The starting design was a nanobody modelled against a putative bacterial glyoxalase/bleomycin resistance protein/dioxygenase.

Target: MTLQDVSHGMINWSELMTTDPARARAFYGELLGWTFEDYPSCGCQYAIVKVGERVIGGIMDMPPEALELGAPPNWGCYITVDDVDVTVDKAKALGAQAIIEPRNIPEVGRFAVIRDPQGAVISFISYGMVR

Starting nanobody: QVQLVESGGGLVQAGGSLRLSCGASGTILIIVSMGWYRQASGKQRELVASIDIRGETEYADSVKGRFTISRDNAKNTVYLQMNSLKPEDTAVYYCKANGAVGVHAGPYWGQGTQVTVSS

Predicted structure:
Amino acid sequence: MTLQDVSHGMINWSELMTTDPARARAFYGELLGWTFEDYPSCGCQYAIVKVGERVIGGIMDMPPEALELGAPPNWGCYITVDDVDVTVDKAKALGAQAIIEPRNIPEVGRFAVIRDPQGAVISFISYGMVR
Amino acid sequence: QVQLVESGGGLVQAGGSLRLSCGASGTILIIVSMGWYRQASGKQRELVASIDIRGETEYADSVKGRFTISRDNAKNTVYLQMNSLKPEDTAVYYCKANGAVGVHAGPYWGQGTQVTVSS
């Protein structure tokens, strides 16, 4: 059995944010033979991406915050960290800027989004019960 | 996506003990928290105890000091040690897990296991 690895610094999830999830599923399904499973437990429109039985990531609509920032449709990932606030403070000291300041997501944990000094966008997350 | 398998329920005399277990299996979802809810006949389902991936716990006031929740993250398994059982602990006990991908979580529930405490 493969253990979930949520160690500090690990990439834990890949995700497409797109303006048309249905067309994205059709495109990648035809291109790569990907299959998709709806994730009904989240109460949102979210597609789990599979290669055979292996889950490799997700596809969702662009969130309003990303649209307001003018972000294009994109593939991104989440990096697990021990402490999102400390990580973001350190990132800023190293020349990054916060796109989304640390915030709690009920029943998930705490996350933030930064732009690194070269302009790449990355999400940080710490899993655990929060309010 | 996630299947929860409960065990350890049964009939026990007041003052006795039981240990419930619940294992989560499924895809590569991160199991952020696991716990136990109970529902007595004619009543609403209520939280008994929960524990998150970092070991933080929560207990209902009615079970504090008598019940202990623990978690084996390597097996995605949660245990509920129930000591000093009372007839009012009689209920169906349901395992719950919150599974997440990225920032998206949703609940998963077990089928329930009966605990009956006789006087």

Numbering runs sequentially along each chain, without an antibody scheme. All structures were predicted, and every effect came from comparing computed interfaces rather than from measurement.

The nanobody's CDR3 lay across a largely aromatic surface, with Val101 against the target's Trp13, Tyr39, Tyr46 and Ile48, and His104 hydrogen-bonded to the target's Glu15. CDR1 and CDR2 gathered around the target's C-terminal stretch, Ser126 to Met129. Each round modified the best design so far, the incumbent. Below, mutated residues are always the nanobody's and their contact partners the target's.

## Round 1

Ser33Arg and Asp52Glu changed two residues that packed on Met129, with Asp52 also hydrogen-bonding to its backbone. The pair weakened predicted binding. Glu52 kept that bond, but Arg33 only grazed Met129, and the nanobody's Val32 and Ile53 lost packing on Gly128 and Tyr127, respectively. The longer side chains may have pushed these loops away, which a new salt bridge elsewhere did not offset.

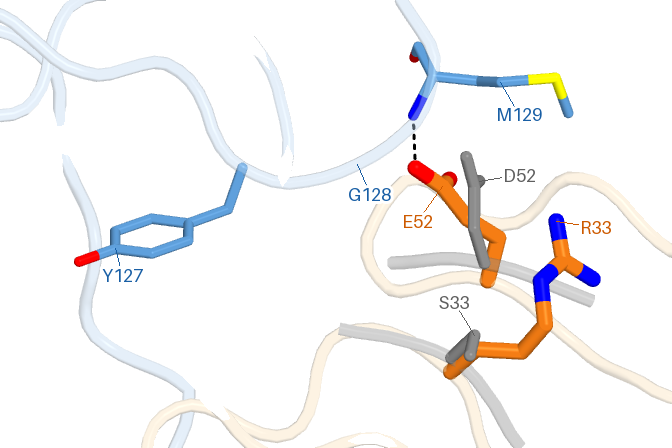
Asp52Glu and Ser33Arg near the target's Tyr127, Gly128 and Met129, with old side chains gray, new ones orange and target residues blue. Only one of the repeated predictions is pictured each time, with dashes for its possible hydrogen bonds; some don't hold up in repeat predictions, and the text doesn't count them.

## Round 2

Ile28Tyr, Val101Ile and Gly102Asn altered a marginal contact with Gln4 and Val55, the valine on the aromatic surface, and a glycine whose backbone bonded to Tyr127. In silico, affinity fell far below the incumbent's. Tyr28 packed on Val55 and Ile101 kept the valine's partners. Asn102 hydrogen-bonded to Glu15 while the nanobody's His104 lost that bond, suggesting competition for the carboxylate.

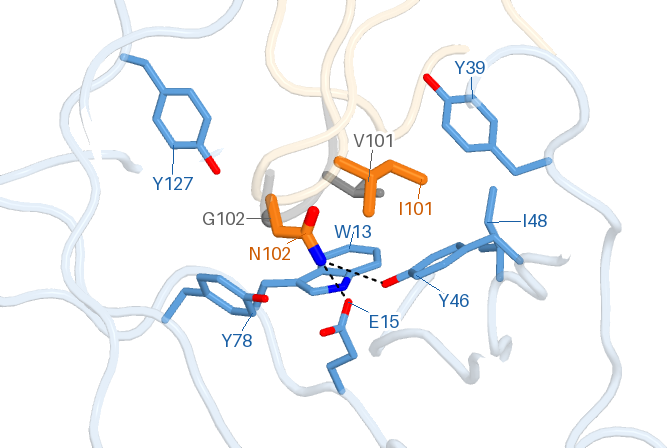
Gly102Asn and Val101Ile with the target's Trp13, Glu15, Tyr78 and Tyr127.

## Round 3

Arg54Phe replaced hydrogen bonds to Ser126 and the Tyr127 backbone, while Gly106Asn changed a residue skimming Tyr39 and Ser41. The predicted consequence was much weaker binding, and the nanobody could not be placed reliably. Phenylalanine cannot donate arginine's hydrogen bonds, a plausible cause, though Asn106 may have contributed.

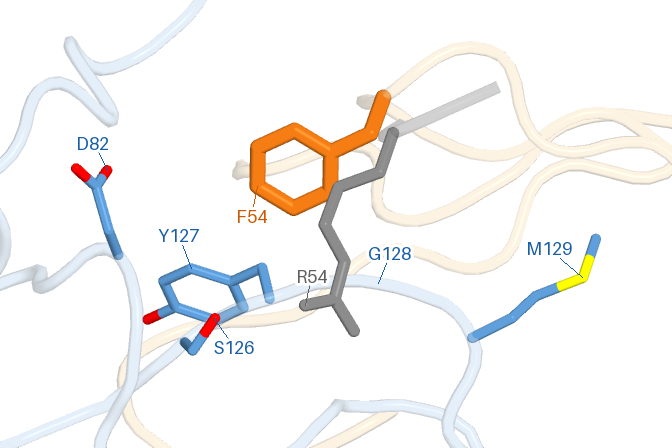
Arg54Phe beside the target's Asp82, Ser126 and Tyr127.

## Round 4

Thr27Arg and Pro107Lys added positive charge where threonine had packed on Val55 and proline had brushed Ser41. They were about neutral for predicted binding and were not retained. Arg27 formed salt bridges with Glu37 and Glu53, as did Lys107 with Glu107. Exposed ion pairs often barely repay the water they displace, and Arg27 also approached the like-charged Lys50.

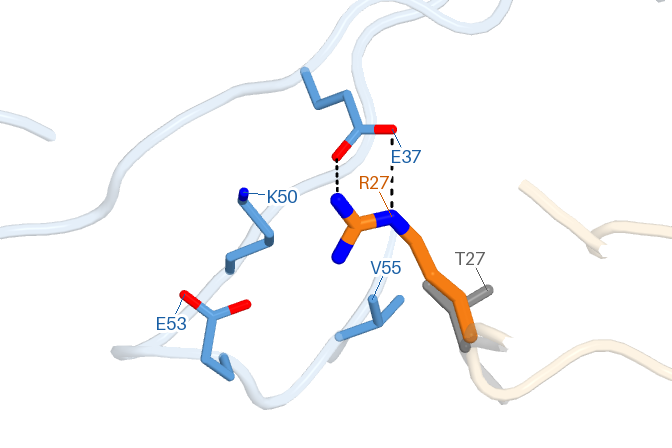
Thr27Arg among the target's Glu37, Lys50, Glu53 and Val55.

## Round 5

Val32Glu changed a residue nestled against Val108, Tyr127 and Gly128, and Asp52Tyr replaced the partner of the Met129 backbone. In sum, this was a large predicted setback, leaving no dependable binding mode. Burying a carboxylate in nonpolar surroundings and exchanging a compact acceptor for a ring could each have been costly.

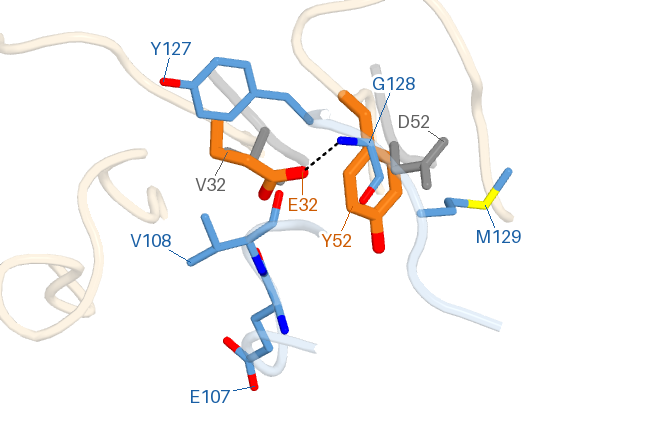
Val32Glu and Asp52Tyr with the target's Val108, Tyr127, Gly128 and Met129.

## Round 6

Val101Leu reshaped the side chain on the aromatic surface, and Ala105Phe enlarged one lightly touching Tyr39, Ser41, Cys42, Glu107 and Val108. Together they sharply weakened predicted binding. The model settled on no convincing arrangement. Crowding seems plausible, since the alanine already had target residues close around it.

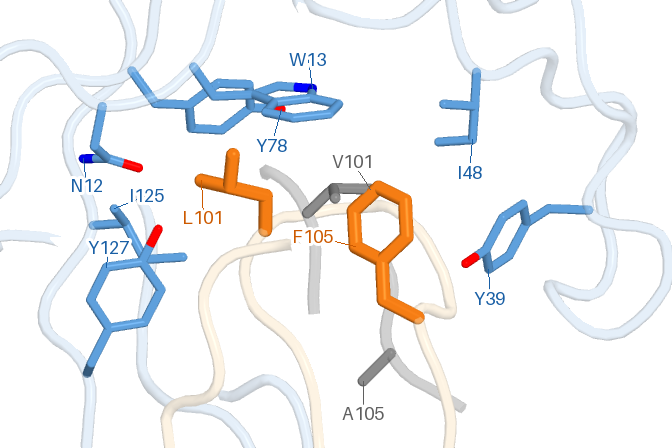
Val101Leu and Ala105Phe with the target's Trp13, Tyr39, Ile48 and Tyr78.

## Round 7

Ile28Val and Gly99Ala changed residues with only glancing contacts, the former to Gln4 and Val55, the latter to Tyr39. Computed affinity was on par with the incumbent, which stayed. Val28 packed on Thr2 and the Ala99 backbone bonded to Tyr39, while the nanobody's His104 traded its Glu15 bond for packing on Cys42. These small changes apparently cancelled.

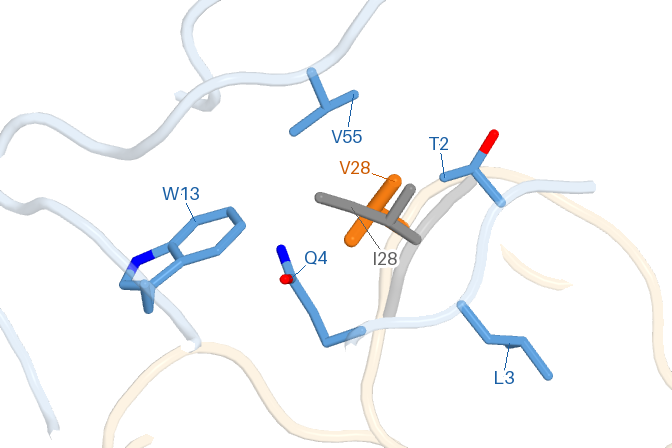
Ile28Val near the target's Thr2, Gln4 and Val55.

## Round 8

Ala100Leu enlarged a residue resting on Tyr127, and Tyr108Lys replaced one at the fringe of Tyr39. The modelled consequence was greatly weakened binding, with the nanobody's position left uncertain. The space against Tyr127 may hold little more than a methyl group, although the lysine's effect could not be separated.

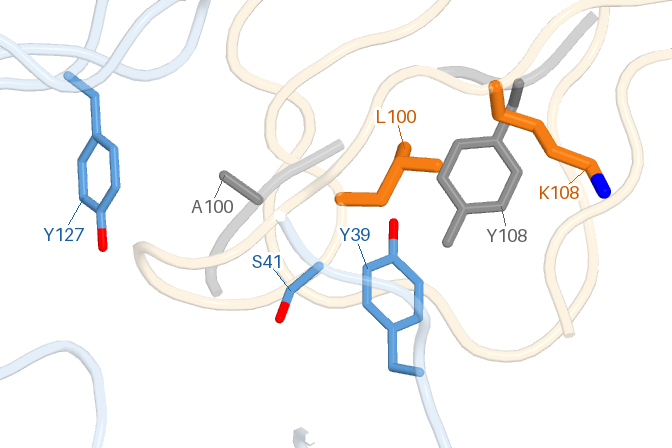
Ala100Leu and Tyr108Lys with the target's Tyr39, Ser41 and Tyr127.

## Round 9

Ile30Phe changed a residue packed on Gln4, Val6, Asn12 and Tyr127, while Val32Ala shortened the one against Val108, Tyr127 and Gly128. The combination was strongly unfavorable for predicted binding. Phe30 kept only Val6 and Tyr127, and Ala32 only Val108. New hydrogen bonds to Glu37 elsewhere apparently could not replace the close fit of the branched side chains.

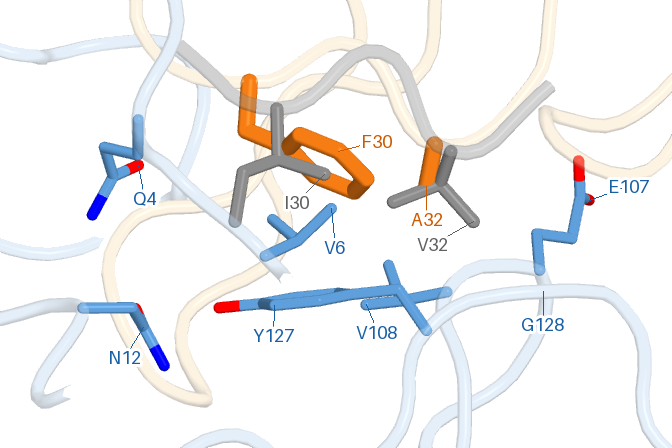
Ile30Phe and Val32Ala with the target's Val6, Asn12, Val108 and Tyr127.

## Round 10

Gly102Pro altered the backbone that bonded to Tyr127, and Tyr108Leu changed the faint Tyr39 contact. The net result was a predicted setback. The nanobody shifted, with Pro102 now on Tyr39, Tyr46 and Ile48, Leu108 on Tyr39 and Pro40, and CDR1 losing packing on Val6, Tyr127 and Gly128. Proline lacks an amide hydrogen and restricts the backbone, which may explain the vanished Tyr127 bond.

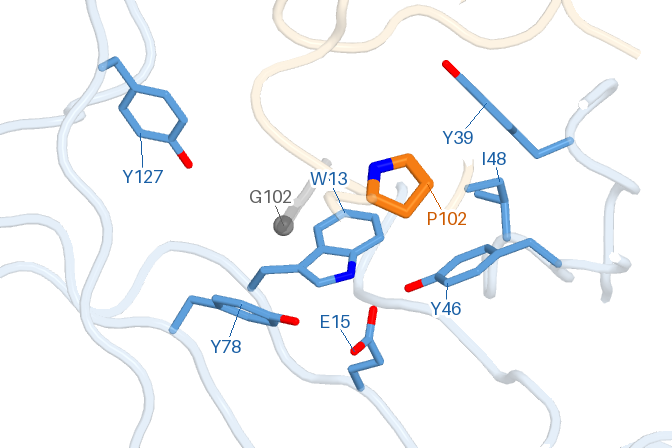
Gly102Pro with the target's Tyr39, Tyr46, Ile48 and Tyr127.

## Round 11

Arg54Leu replaced the hydrogen-bond partner of Ser126 and Tyr127, and Ala100Val added bulk against the Tyr127 ring. These were predicted to weaken binding severely, and no trustworthy complex emerged. Echoing rounds 3 and 8, this suggested a need for arginine's donors, alanine's small size, or both.

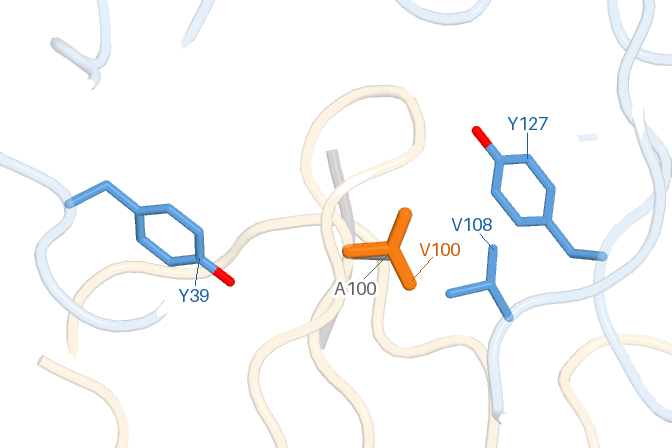
Ala100Val with the target's Tyr39, Val108 and Tyr127.

## Round 12

Val101Arg and Gly102Pro changed the CDR3 tip, which had packed around Trp13 and bonded to Tyr127. In silico, affinity declined steeply relative to the incumbent, and the docking became unreliable. A long, charged side chain on a nonpolar patch probably compounded the backbone restriction suspected in round 10.

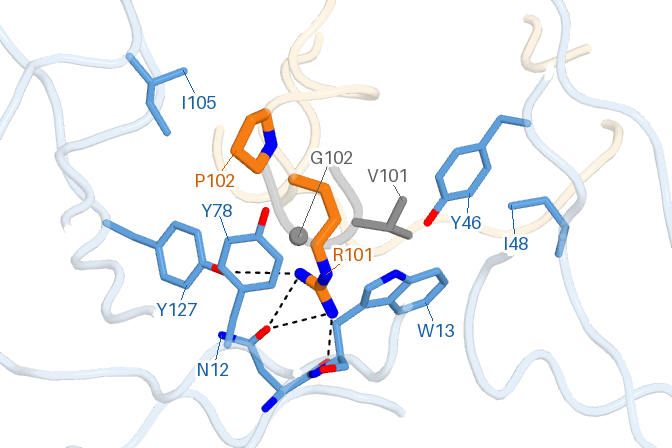
Val101Arg and Gly102Pro with the target's Trp13, Tyr46, Ile48 and Tyr127.

## Round 13

Leu29Phe replaced a residue packed on Tyr39, and Ala105Pro one loosely surrounded by Tyr39, Val108 and their neighbours. The predicted consequence was strengthened binding, and this became the incumbent. Phe29 reached Trp13, Pro105 packed on Val108, and the nanobody's Lys96 gained a salt bridge with Glu107, although its Ile30 left Gln4. Aromatic packing and a stiffer CDR3 could both have helped.

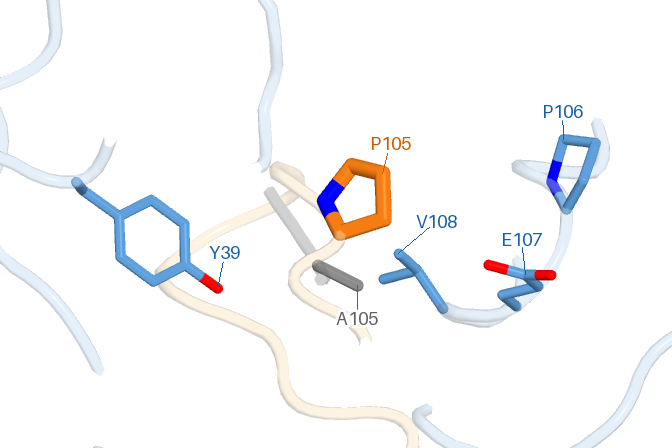
Ala105Pro near the target's Tyr39, Glu107 and Val108.

## Round 14

Ser33Ile, Val103Ile and Gly106Ala enlarged the residue on Met129, the one against Tyr78, Ile105 and Phe111, and a glycine by now backbone-bonded to Tyr39. The trio was favorable for predicted binding and was carried forward. Each kept its contacts and added packing: Ile33 on Glu107, Ile103 on Ile125, and Ala106 on Tyr39. Modest nonpolar additions presumably filled gaps without displacing the loops.

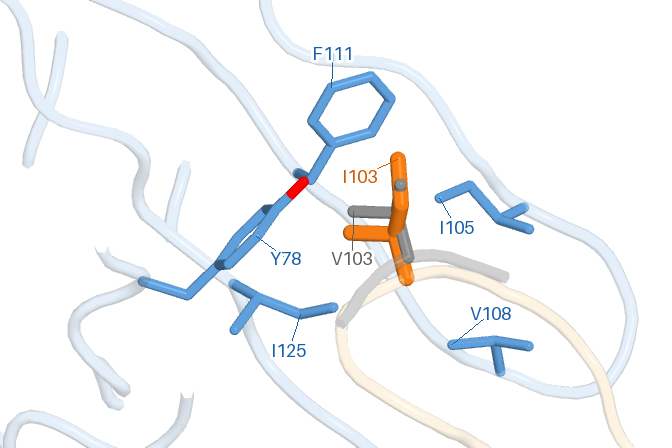
Val103Ile against the target's Tyr78, Ile105, Phe111 and Ile125.

## Round 15

Asn98Ser shortened a residue packed on Glu107, and Pro107Leu replaced the proline grazing Ser41. Overall this was a predicted improvement, and it became the incumbent. Ser98 kept its packing and hydrogen-bonded to the Glu107 backbone, while Leu107 packed on the same glutamate. Given the neutral result in round 4, a close fit there may matter more than charge pairing.

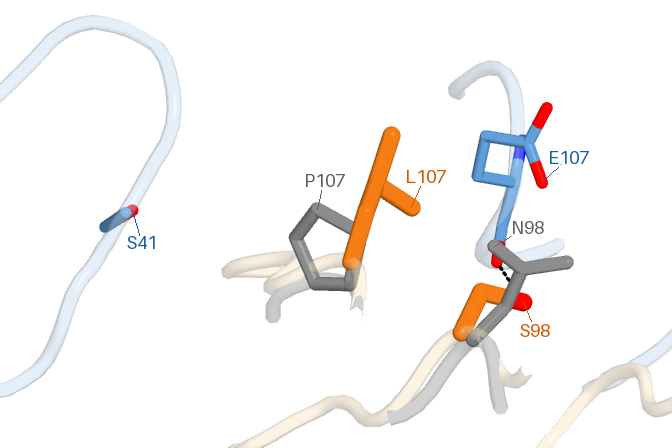
Asn98Ser and Pro107Leu with the target's Ser41 and Glu107.

## Round 16

Ile33Tyr, Ile53Tyr and Val101Arg replaced branched residues lying, respectively, on Glu107 and Met129, on Val6 and Tyr127, and on the aromatic surface. They greatly weakened predicted binding. Both tyrosines kept their partners, and Tyr33 added bonds to the Gly128 and Met129 backbone. However, Arg101 lost Tyr46, and the nanobody's Asp52 and His104 lost packing on Met129 and Met60, respectively. Bulk and partly buried charge probably loosened the fit.

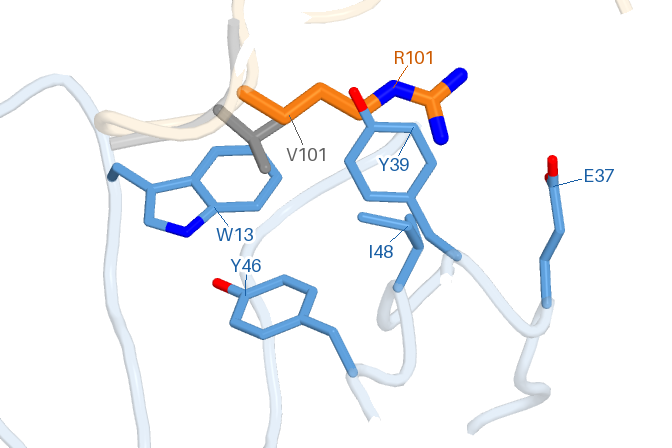
Val101Arg with the target's Trp13, Tyr39, Tyr46 and Ile48.

## Round 17

Arg54Gly removed the side chain bonding to Ser126 and Tyr127, Gly99Arg changed a slight Tyr39 contact, and Val101Leu revisited the aromatic surface. Computed affinity declined relative to the incumbent. Neither Gly54 nor Arg99 held a stable contact. Leu101 kept the valine's partners, but the nanobody's Gly102 lost its bond to Tyr127, and its His104 those to Glu15 and Tyr39. The eroded hydrogen bonding was the likely cost.

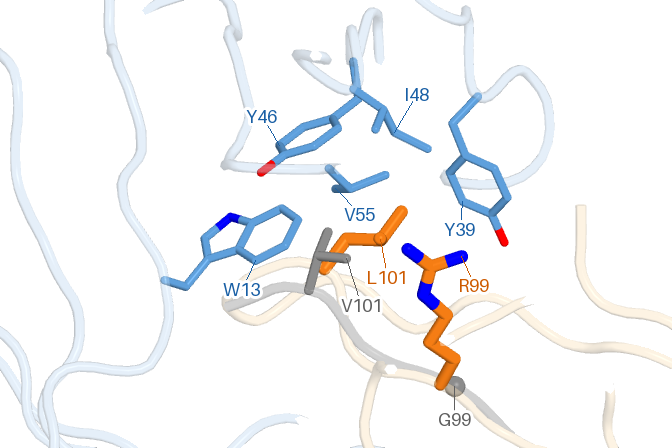
Val101Leu and Gly99Arg with the target's Trp13, Tyr39, Tyr46 and Ile48.

## Round 18

Val32Lys, Glu58Tyr and Ser98His changed the valine against Val108, Tyr127 and Gly128, a glutamate barely reaching Met129, and the serine bonded to Glu107. The predicted consequence was far weaker binding, without a credible placement. As in round 5, charge at position 32 was a suspect, though histidine may also have crowded the serine's site.

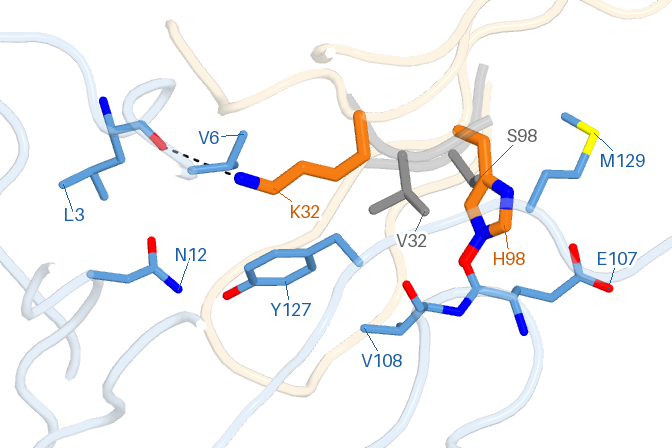
Val32Lys and Ser98His with the target's Glu107, Val108, Tyr127 and Met129.

## The final design and what the target wants

The best design came from round 15 and carried Leu29Phe, Ser33Ile, Asn98Ser, Val103Ile, Ala105Pro, Gly106Ala and Pro107Leu. Its interface was confidently modelled, and its predicted binding was far better than the starting design's.

Final nanobody: QVQLVESGGGLVQAGGSLRLSCGASGTIFIIVIMGWYRQASGKQRELVASIDIRGETEYADSVKGRFTISRDNAKNTVYLQMNSLKPEDTAVYYCKASGAVGIHPALYWGQGTQVTVSS

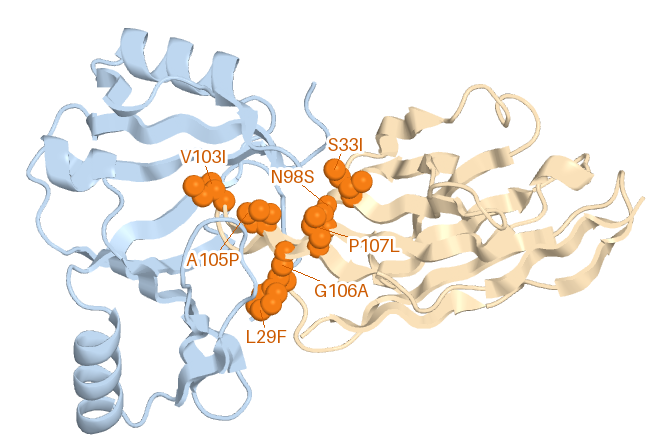
The final complex, with the target pale blue, the nanobody pale orange and side chains differing from the start as orange spheres.

Because mutations came in groups, individual preferences remain inferences. The predictions favored closely fitted nonpolar side chains on the nanobody: Phe29 and Val101 on the surface around Trp13 and Tyr39, Ile103 against Tyr78, Ile105 and Phe111, and Ile30, Val32, Ile53 and a small Ala100 around Tyr127. Compact Pro105 and Ala106 suited Val108 and Tyr39, respectively, while Ile33 and Leu107 packed on Glu107.

They also favored keeping the nanobody's polar anchors: Arg54 to Ser126 and Tyr127, Asp52 to the Met129 backbone, the Gly102 backbone to Tyr127, His104 to Glu15, and Ser98 and Lys96 to Glu107.

The changes to avoid, on these predictions, were charge at nanobody positions 32 and 101, extra bulk at 100, very large side chains at 33 and 105, and replacement of Arg54 or Gly102. Even conservative substitutes for Val101 appeared only in poorer designs, and peripheral salt bridges alone brought no computed gain. Modest additions of packing that left the hydrogen bonds intact fared best.